Target, a PH domain-containing protein from Rhodococcus wratislaviensis (possibly a single domain of it): MLTCNSSDDHKDWVDLVLNTTGIREIYGAQRPSLSGADLHEIRLDRHATSALIRCDLADYPANPPRKYSQRGCNTVQIVLALSEISSLSITGWASTMSVDLAIEPGPDGFTLTCRAVPQLDITARWITLTKISAHRNALRGTG

Starting binder, a nanobody (VHH): EVQLVESGGGVVQPGGSLRLSCVASRIISLGVFVAWYRQTPGNQRDWLATISNTGVAYYADSVKGRFTVSRDNAKNTVYLQMNSLRPEDTALYYCRDFLNNYWGQGTLVTVSS

Modelled complex:
């Protein structure tokens, strides 16, 4: 759980990825964390050297869009696309994966990391937020 | 292709300051993320800082507190202000547009007494 507690509290993932207007509008001044995320899928595509990371965010917006409230949603899901990957390491896998994801800039672009199970270390030249959706997770209480 | 041009390098004494500039030539705008690097002969390039198109900056630990990156989108330019320079900062400095993977040719900084 170090994304919110990185060595530089002024940096968060929303400032490090492309296409964030939608998530910023949904969350307003609230900055959704990648700590405690529920990781559902890692999809690798050797063409374009890309990966998709699909996860549910731990934080739900305080003032959700009306369409989310009308559908009874309590969970926001995102898809991050990591493009032009230069380094990839994935170790460990489980049927339930609550993870603390961090994104940091570096010499070859941006590195997405997770220090738990799975351990992830993926460096991409850029990262894009390609999808934002909401649903109801029956395992969560009403938010 | 976009050409990035660095300038502002030179010779400075330890403790001195320099301001480097990185400008995109022609009609192409700098991308969302622009970074500064430096390199000495025989070594890999060291990442120094990255700045977004909204002005949010990130720094390597080695230069945090001494270097400041800034951006003027109207001038299509990114700057690197280097303060409290040390002899180990001697290097070829260049910028990179992450999205398009464009690099500049570099500007030489020499810190010596």
């Amino acid at each position: 759980m170090l994304t919110c507690n990185s060595s530089d509290d002024h940096k968060d993932w929303v400032d490090l990825v492309l296409n964030t207007t939608g998530i910023r509008e949904i969350y307003g001044a609230q900055r959704p964390s990648l700590s405690g995320a529920d990781l559902h899928e890692i999809r690798l595509d050797r063409h374009a050297t890309s990966a998709l990371i699909r996860c549910d965010l731990a934080d739900y917006p305080a003032n959700p869009p009306r369409k989310y409230s009308q559908r009874g949603c309590n969970t926001v899901q995102i898809v991050l696309a990591l493009s032009e990957i230069s380094s990839l390491s994935i170790t460990g896998w489980a049927s339930t994966m609550s993870v603390d994801l961090a994104i940091e800039p570096g010499p070859d672009g941006f590195t997405l990391t997770c220090r738990a199970v799975p351990q992830l270390d993926i460096t991409a030249r850029w990262i894009t937020l390609t999808k934002i959706s909401a649903h109801r997770n029956a395992l969560r209480g009403t938010g | 292709e976009v050409q990035l041009v660095e300038s502002g390098g030179g010779v400075v004494q330890p403790g001195g300051s320099l301001r480097l500039s990185c400008v995109a030539s022609r009609i192409i705008s700098l991308g969302v993320f622009v970074a500064w690097y430096r390199q000495t002969p025989g070594n890999q390039r060291d990442w120094l800082a990255t700045i977004s198109n909204t002005g949010v900056a990130y720094y390597a630990d080695s230069v945090k507190g001494r270097f400041t990156v800034s951006r003027d989108n109207a001038k299509n330019t990114v700057y690197l202000q280097m303060n409290s320079l040390r002899p180990e900062d001697t290097a070829l400095y260049y910028c990179r547009d992450f999205l398009n993977n464009y690099w500049g040719q570099g500007t030489l900084v020499t810190v010596s007494s």

The site comprises target residues D12, D15, L16 and R24 in helices, P105, F110, R125 and W126 in strands, and L18 and G106 to G109 in loops. Numbering is sequential along each chain rather than following an antibody scheme. All structures and binding effects described here are computed, not measured. Each design is compared with the running best, initially the starting nanobody.

F33->N, in CDR1, is predicted to be deleterious. The binder's F33 rests against target L16 and F110, and with asparagine the complex cannot be modelled with confidence. The starting sequence may rely on the ring to cover these nonpolar side chains.

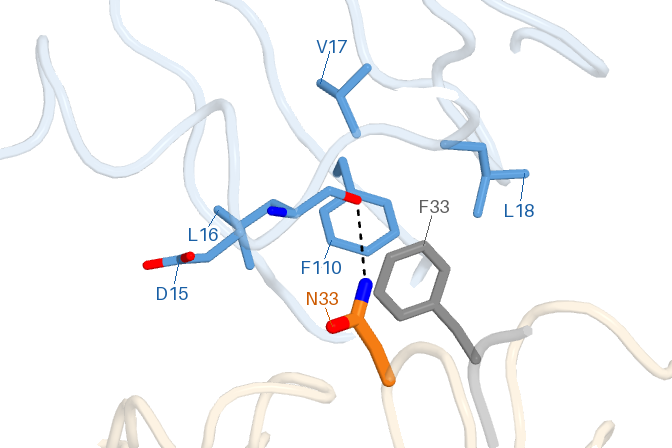
F33->N near target L16, L18 and F110, with the old side chain in gray, the new one in orange and target residues in blue. Dashes in these pictures mark polar contacts in a single prediction; some don't hold up in repeat predictions, and the text doesn't count them.

V32->I, also in CDR1, comes out behind in the prediction. Valine lies against target L18, whereas the isoleucine variant has no reliable placement. Both side chains are hydrophobic and β-branched, so the extra carbon may be hard to accommodate.

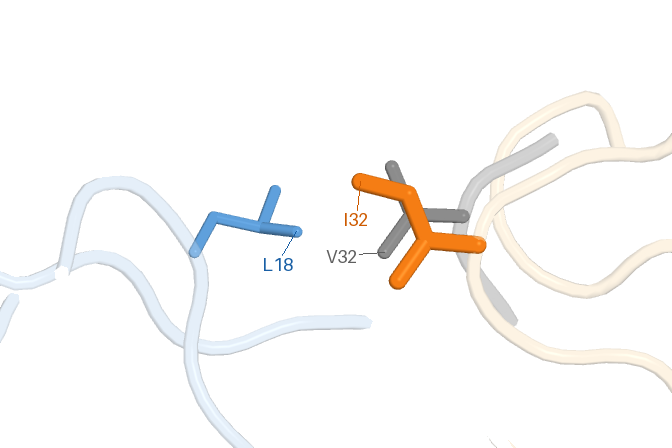
V32->I beside target L18.

The CDR2 edit Y58->D gives a predicted loss. Tyrosine contacts target L16 and P105, and the binding mode becomes uncertain without it. Aspartate removes the ring and would put a negative charge near target D12 and D15, either of which could be costly.

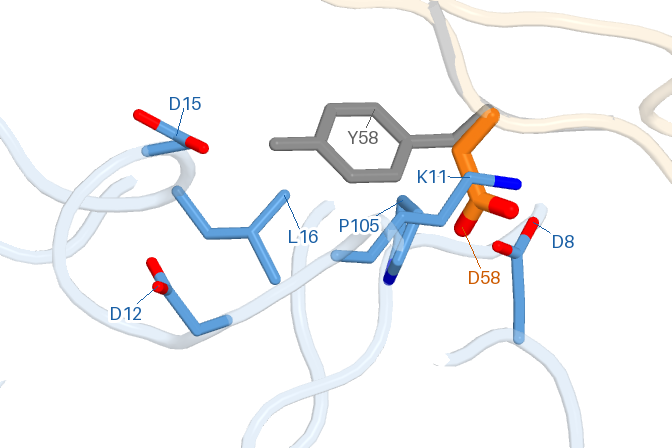
Y58->D laid onto the earlier design's pose, with target D12, D15, L16 and P105.

Predicted affinity falls with R96->M in CDR3. The arginine hydrogen-bonds to the backbone of target P107, although it also sits near the like charge of target R125. Methionine removes that charge but has no side-chain donor, and no dependable complex emerges. The hydrogen bond may be worth more than the repulsion costs.

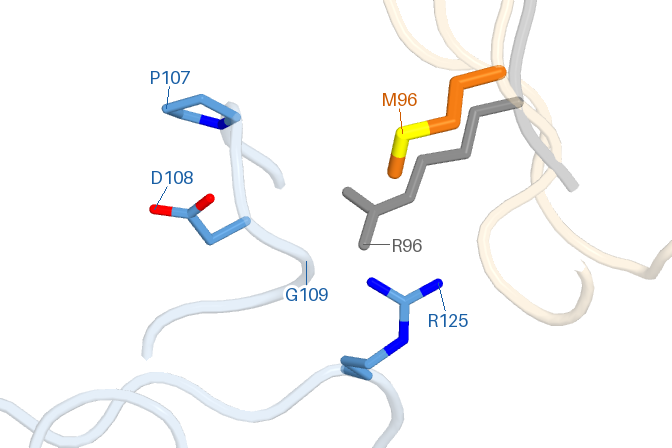
R96->M with target P107, D108 and R125.

N100->Y, in CDR3, is disfavored by the calculation. The asparagine only grazes target R125. A tyrosine could in principle stack on an arginine, but this variant is not confidently placed, and so marginal an original contact does not explain the loss.

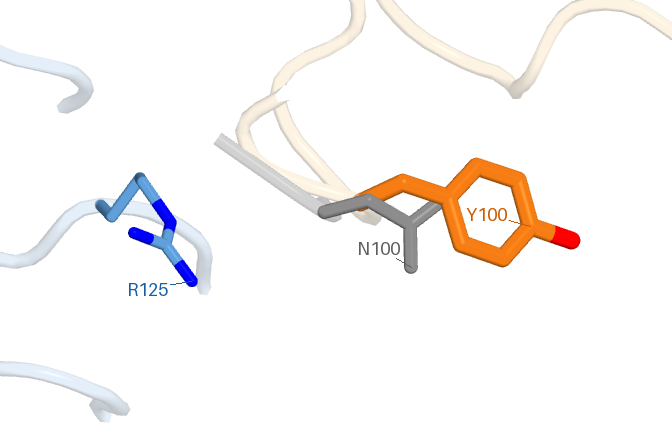
N100->Y beside target R125.

For L99->A, in the same loop, the prediction is a loss. Leucine leans on target W126 while its backbone hydrogen-bonds to target R125. Alanine retains the backbone groups yet leaves the pose unresolved, which suggests that the side chain's hydrophobic reach matters.

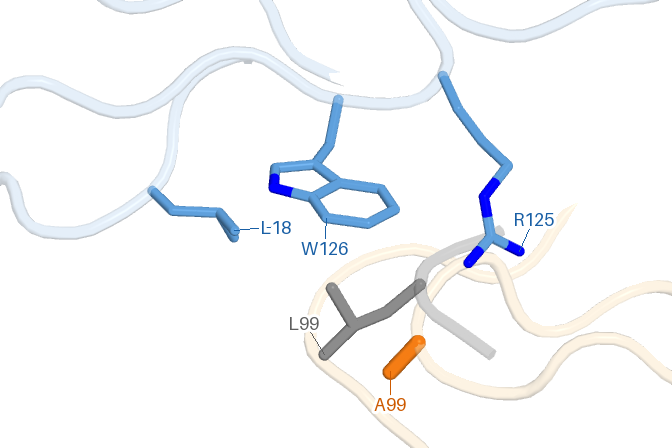
L99->A with target L18, R125 and W126.

F33->A comes out behind the running best in the prediction. A methyl group would cover little of the surface that phenylalanine meets on target L16 and F110, and no trustworthy pose is found. As with asparagine, the starting sequence appears to tolerate loss of this ring poorly.

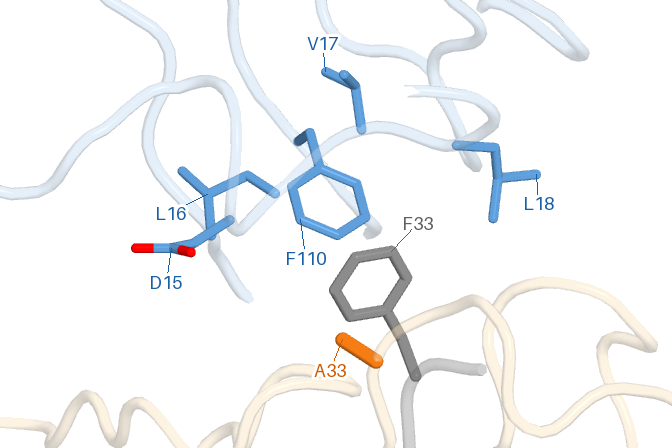
F33->A with target L16, L18 and F110.

R96->K is predicted to be deleterious, and the variant's placement is uncertain. Lysine keeps the positive charge but is shorter and lacks the planar guanidinium group. The bond to the backbone of target P107 may therefore require arginine's particular reach and geometry.

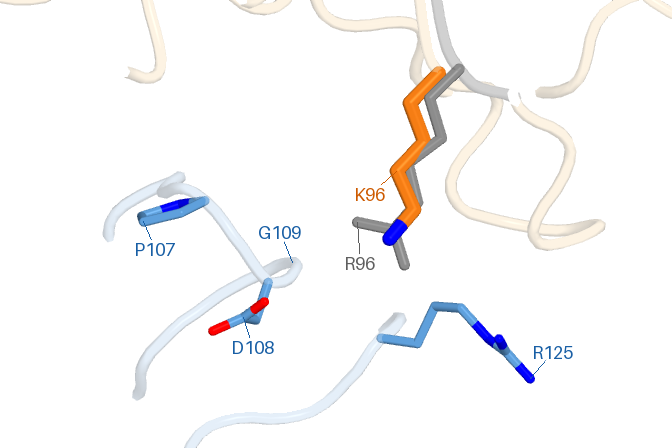
R96->K with target P107, D108 and R125.

Predicted affinity drops with the CDR3 edit N101->T. Asparagine lies along target R125, while threonine yields no well-defined complex. A short, β-branched side chain may be less able to meet the arginine, though there is no reliable pose to check this against.

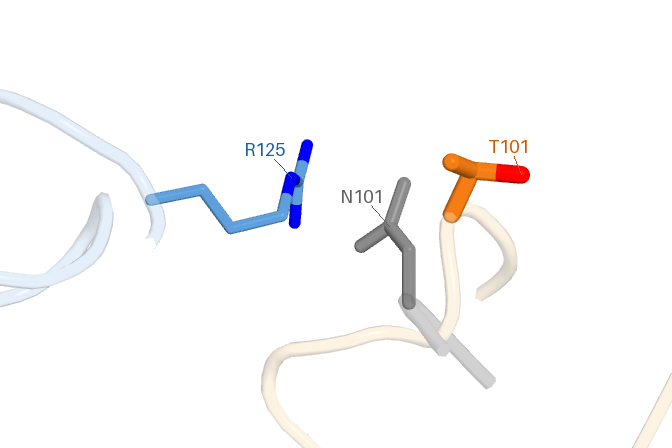
N101->T beside target R125.

The calculation disfavors R96->Q. Glutamine can donate hydrogen bonds and carries no charge to repel target R125, but the model again fails to settle on an arrangement. Its amide may fall short of the target P107 backbone.

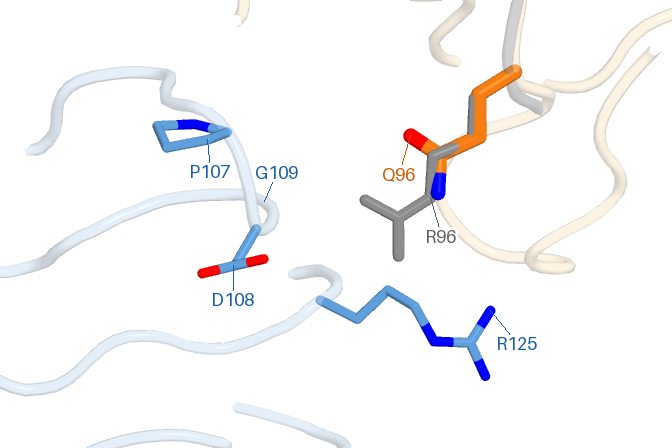
R96->Q laid onto the earlier design's pose, with target P107, D108 and R125.

Y58->W is predicted to be beneficial and becomes part of the running best. Tryptophan keeps the tyrosine's contacts with target L16 and P105 and also reaches target F110. Taken with the aspartate result, this suggests that the nonpolar patch rewards a broad aromatic face.

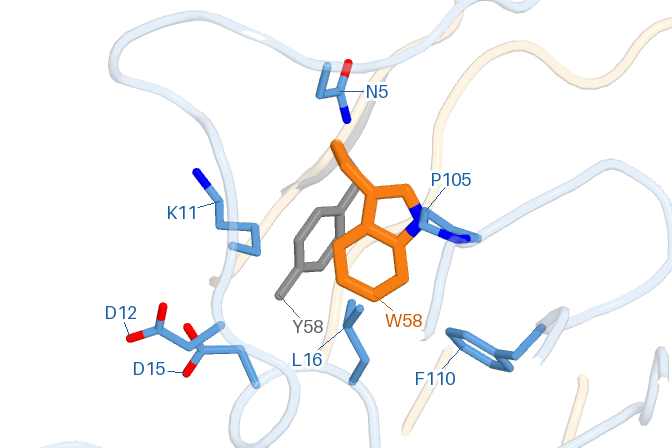
Y58->W with target D15, L16, P105 and F110.

N101->W, made on the W58 background, is predicted to be neutral and is not kept. Tryptophan contacts target R125, as asparagine does, and the binder's R96 is no longer close to that like charge. Neither the larger ring nor the separation of charges brings a clear net benefit.

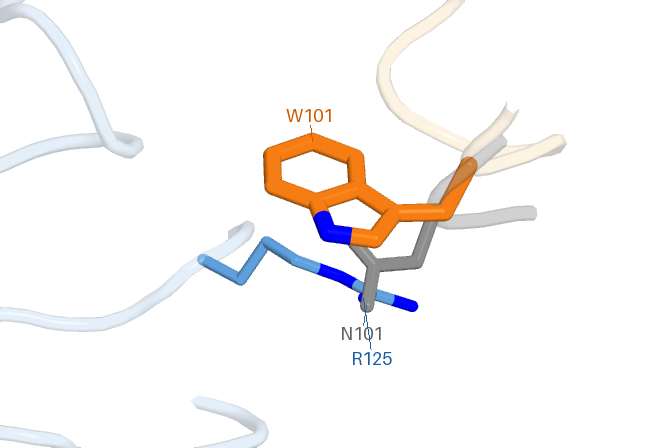
N101->W beside target R125.

V32->P gives a large predicted gain and joins W58 in the running best. Proline touches target L18 just as valine does, so the contacts do not account for the change. Its compact ring restricts the backbone and may hold CDR1 in a shape suited to the site.

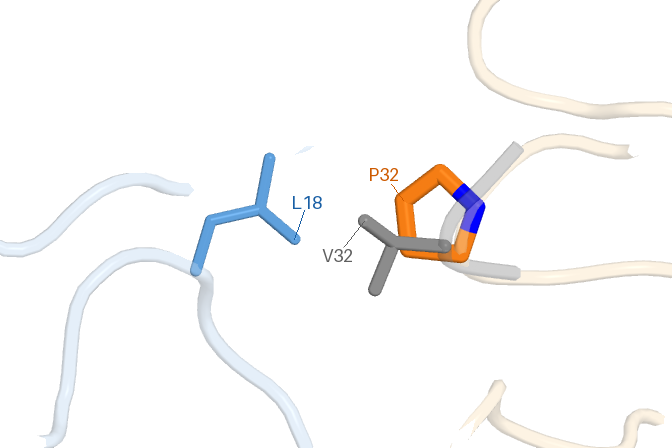
V32->P beside target L18.

The calculation strongly disfavors R96->W. Tryptophan settles against target R125 and removes the like-charge pairing, but the hydrogen bond to the target P107 backbone is lost. Every replacement tried here is a predicted loss, consistent with a specific need for arginine.

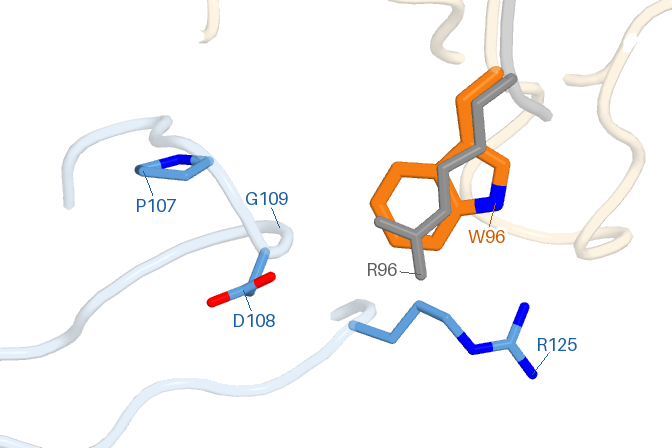
R96->W with target P107, D108 and R125.

With P32->L, predicted affinity falls sharply. The defined contact between proline and target L18 gives way to an uncertain binding mode. Leucine both frees the backbone and adds bulk, and together with the isoleucine result this suggests that compactness and loop shape matter more here than hydrophobic surface.

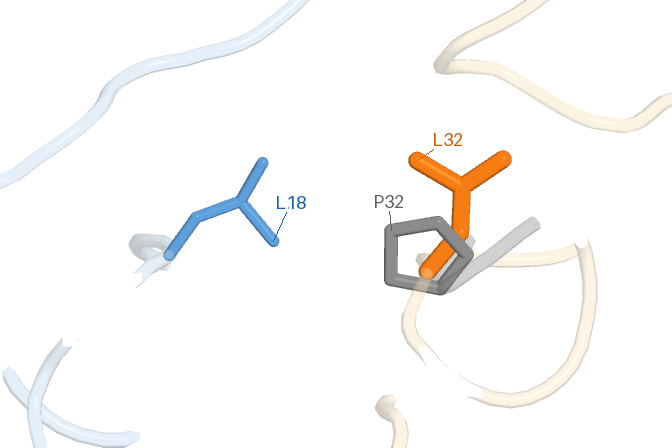
P32->L beside target L18.

F98->T, in CDR3, is a predicted loss. Threonine preserves the backbone hydrogen bond to target R125 but gives up the ring's packing on target G109 and F110. The binder's R96 also loses its bond to target P107, while its T50 gains contact with target P105. The ring thus appears both to cover the target and to help seat CDR3.

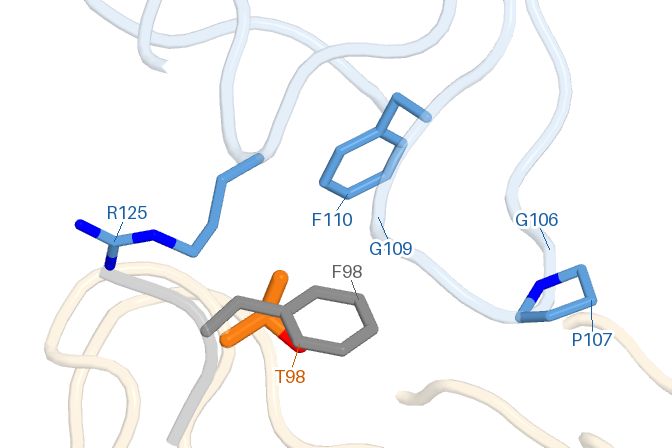
F98->T with target P107, G109, F110 and R125.

The CDR2 edit A57->T comes out behind in the prediction. Alanine and threonine each make only glancing contact with target K11. Elsewhere, the binder's R96 gains a salt bridge to target D108, which would ordinarily be expected to help, so the contacts leave this outcome unexplained.

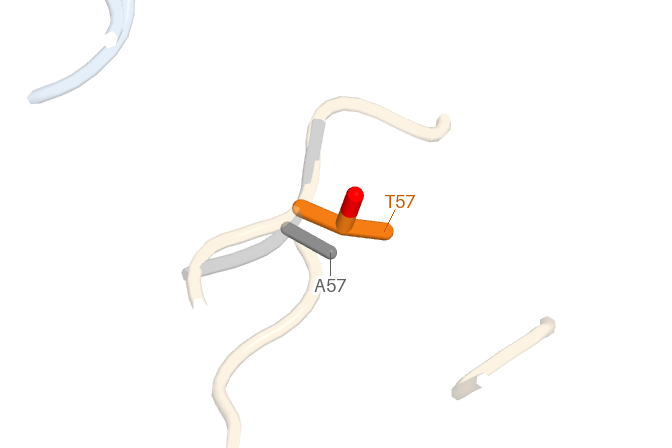
A57->T, with no target residue close enough to be drawn.

F33->N, now made alongside P32 and W58, is favored by the calculation and enters the running best. In this background phenylalanine contacts target L16, L18 and F110. Asparagine stays against F110 and trades the leucine packing for a hydrogen bond to the L16 backbone. The binder's T50 also gains contact with target P105, and its F98 with target R125.

The same edit is a predicted loss in the starting sequence. P32 may position the amide, or W58 may make the F33 ring dispensable, but no design separates these possibilities.

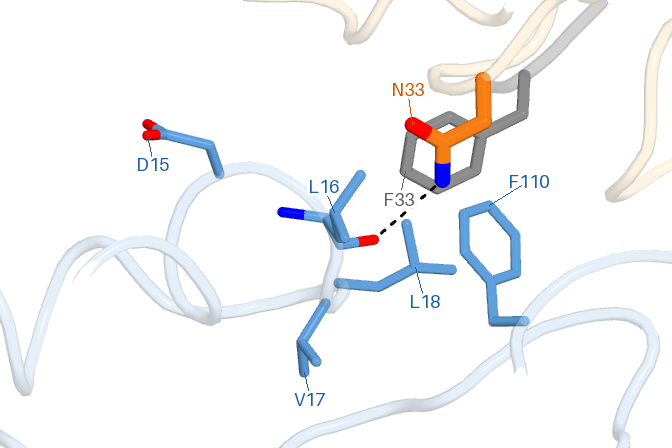
F33->N with target L16, L18 and F110.

The best design overall carries V32->P/F33->N/Y58->W and comes out far ahead of the start in the prediction, with an interface modelled at moderate confidence.

Its sequence: EVQLVESGGGVVQPGGSLRLSCVASRIISLGPNVAWYRQTPGNQRDWLATISNTGVAWYADSVKGRFTVSRDNAKNTVYLQMNSLRPEDTALYYCRDFLNNYWGQGTLVTVSS

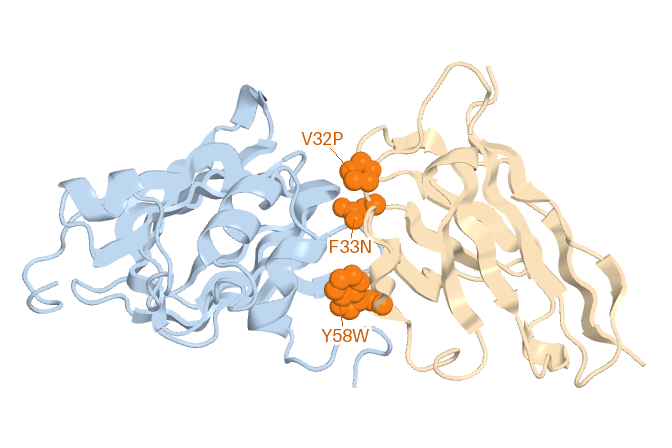
The final complex, with the target in pale blue, the binder in pale orange and the side chains that differ from the start as orange spheres.

For this target, the predictions favor aromatic cover of the nonpolar surface together with hydrogen bonds to the backbone. Binder position 58 does best with tryptophan, which in the final model lies on target D15, L16 and P105, and position 98 favors phenylalanine against target G109, F110 and R125. Position 32 favors a compact, rigid proline beside target L18. With P32 and W58 present, position 33 prefers an asparagine bonded to the target L16 backbone, whereas the starting sequence does better with phenylalanine.

In CDR3, the calculation favors arginine at 96 for the target P107 backbone, despite nearby target R125, and leucine at 99 against target W126. Position 101 accepts asparagine or tryptophan. The binder's framework residues Y37 and W47 meet the target around P107, and its T50 and V56 touch target P105 and D15 respectively, but none of these is tested by an edit.

The predictions argue against replacing the binder's R96, even with lysine, and against longer aliphatic side chains at 32, aspartate at 58, small residues at 98 or 99, tyrosine at 100, and threonine at 57 or 101. They also suggest that an edit disfavored in one background can be worth retrying once other interface residues have changed.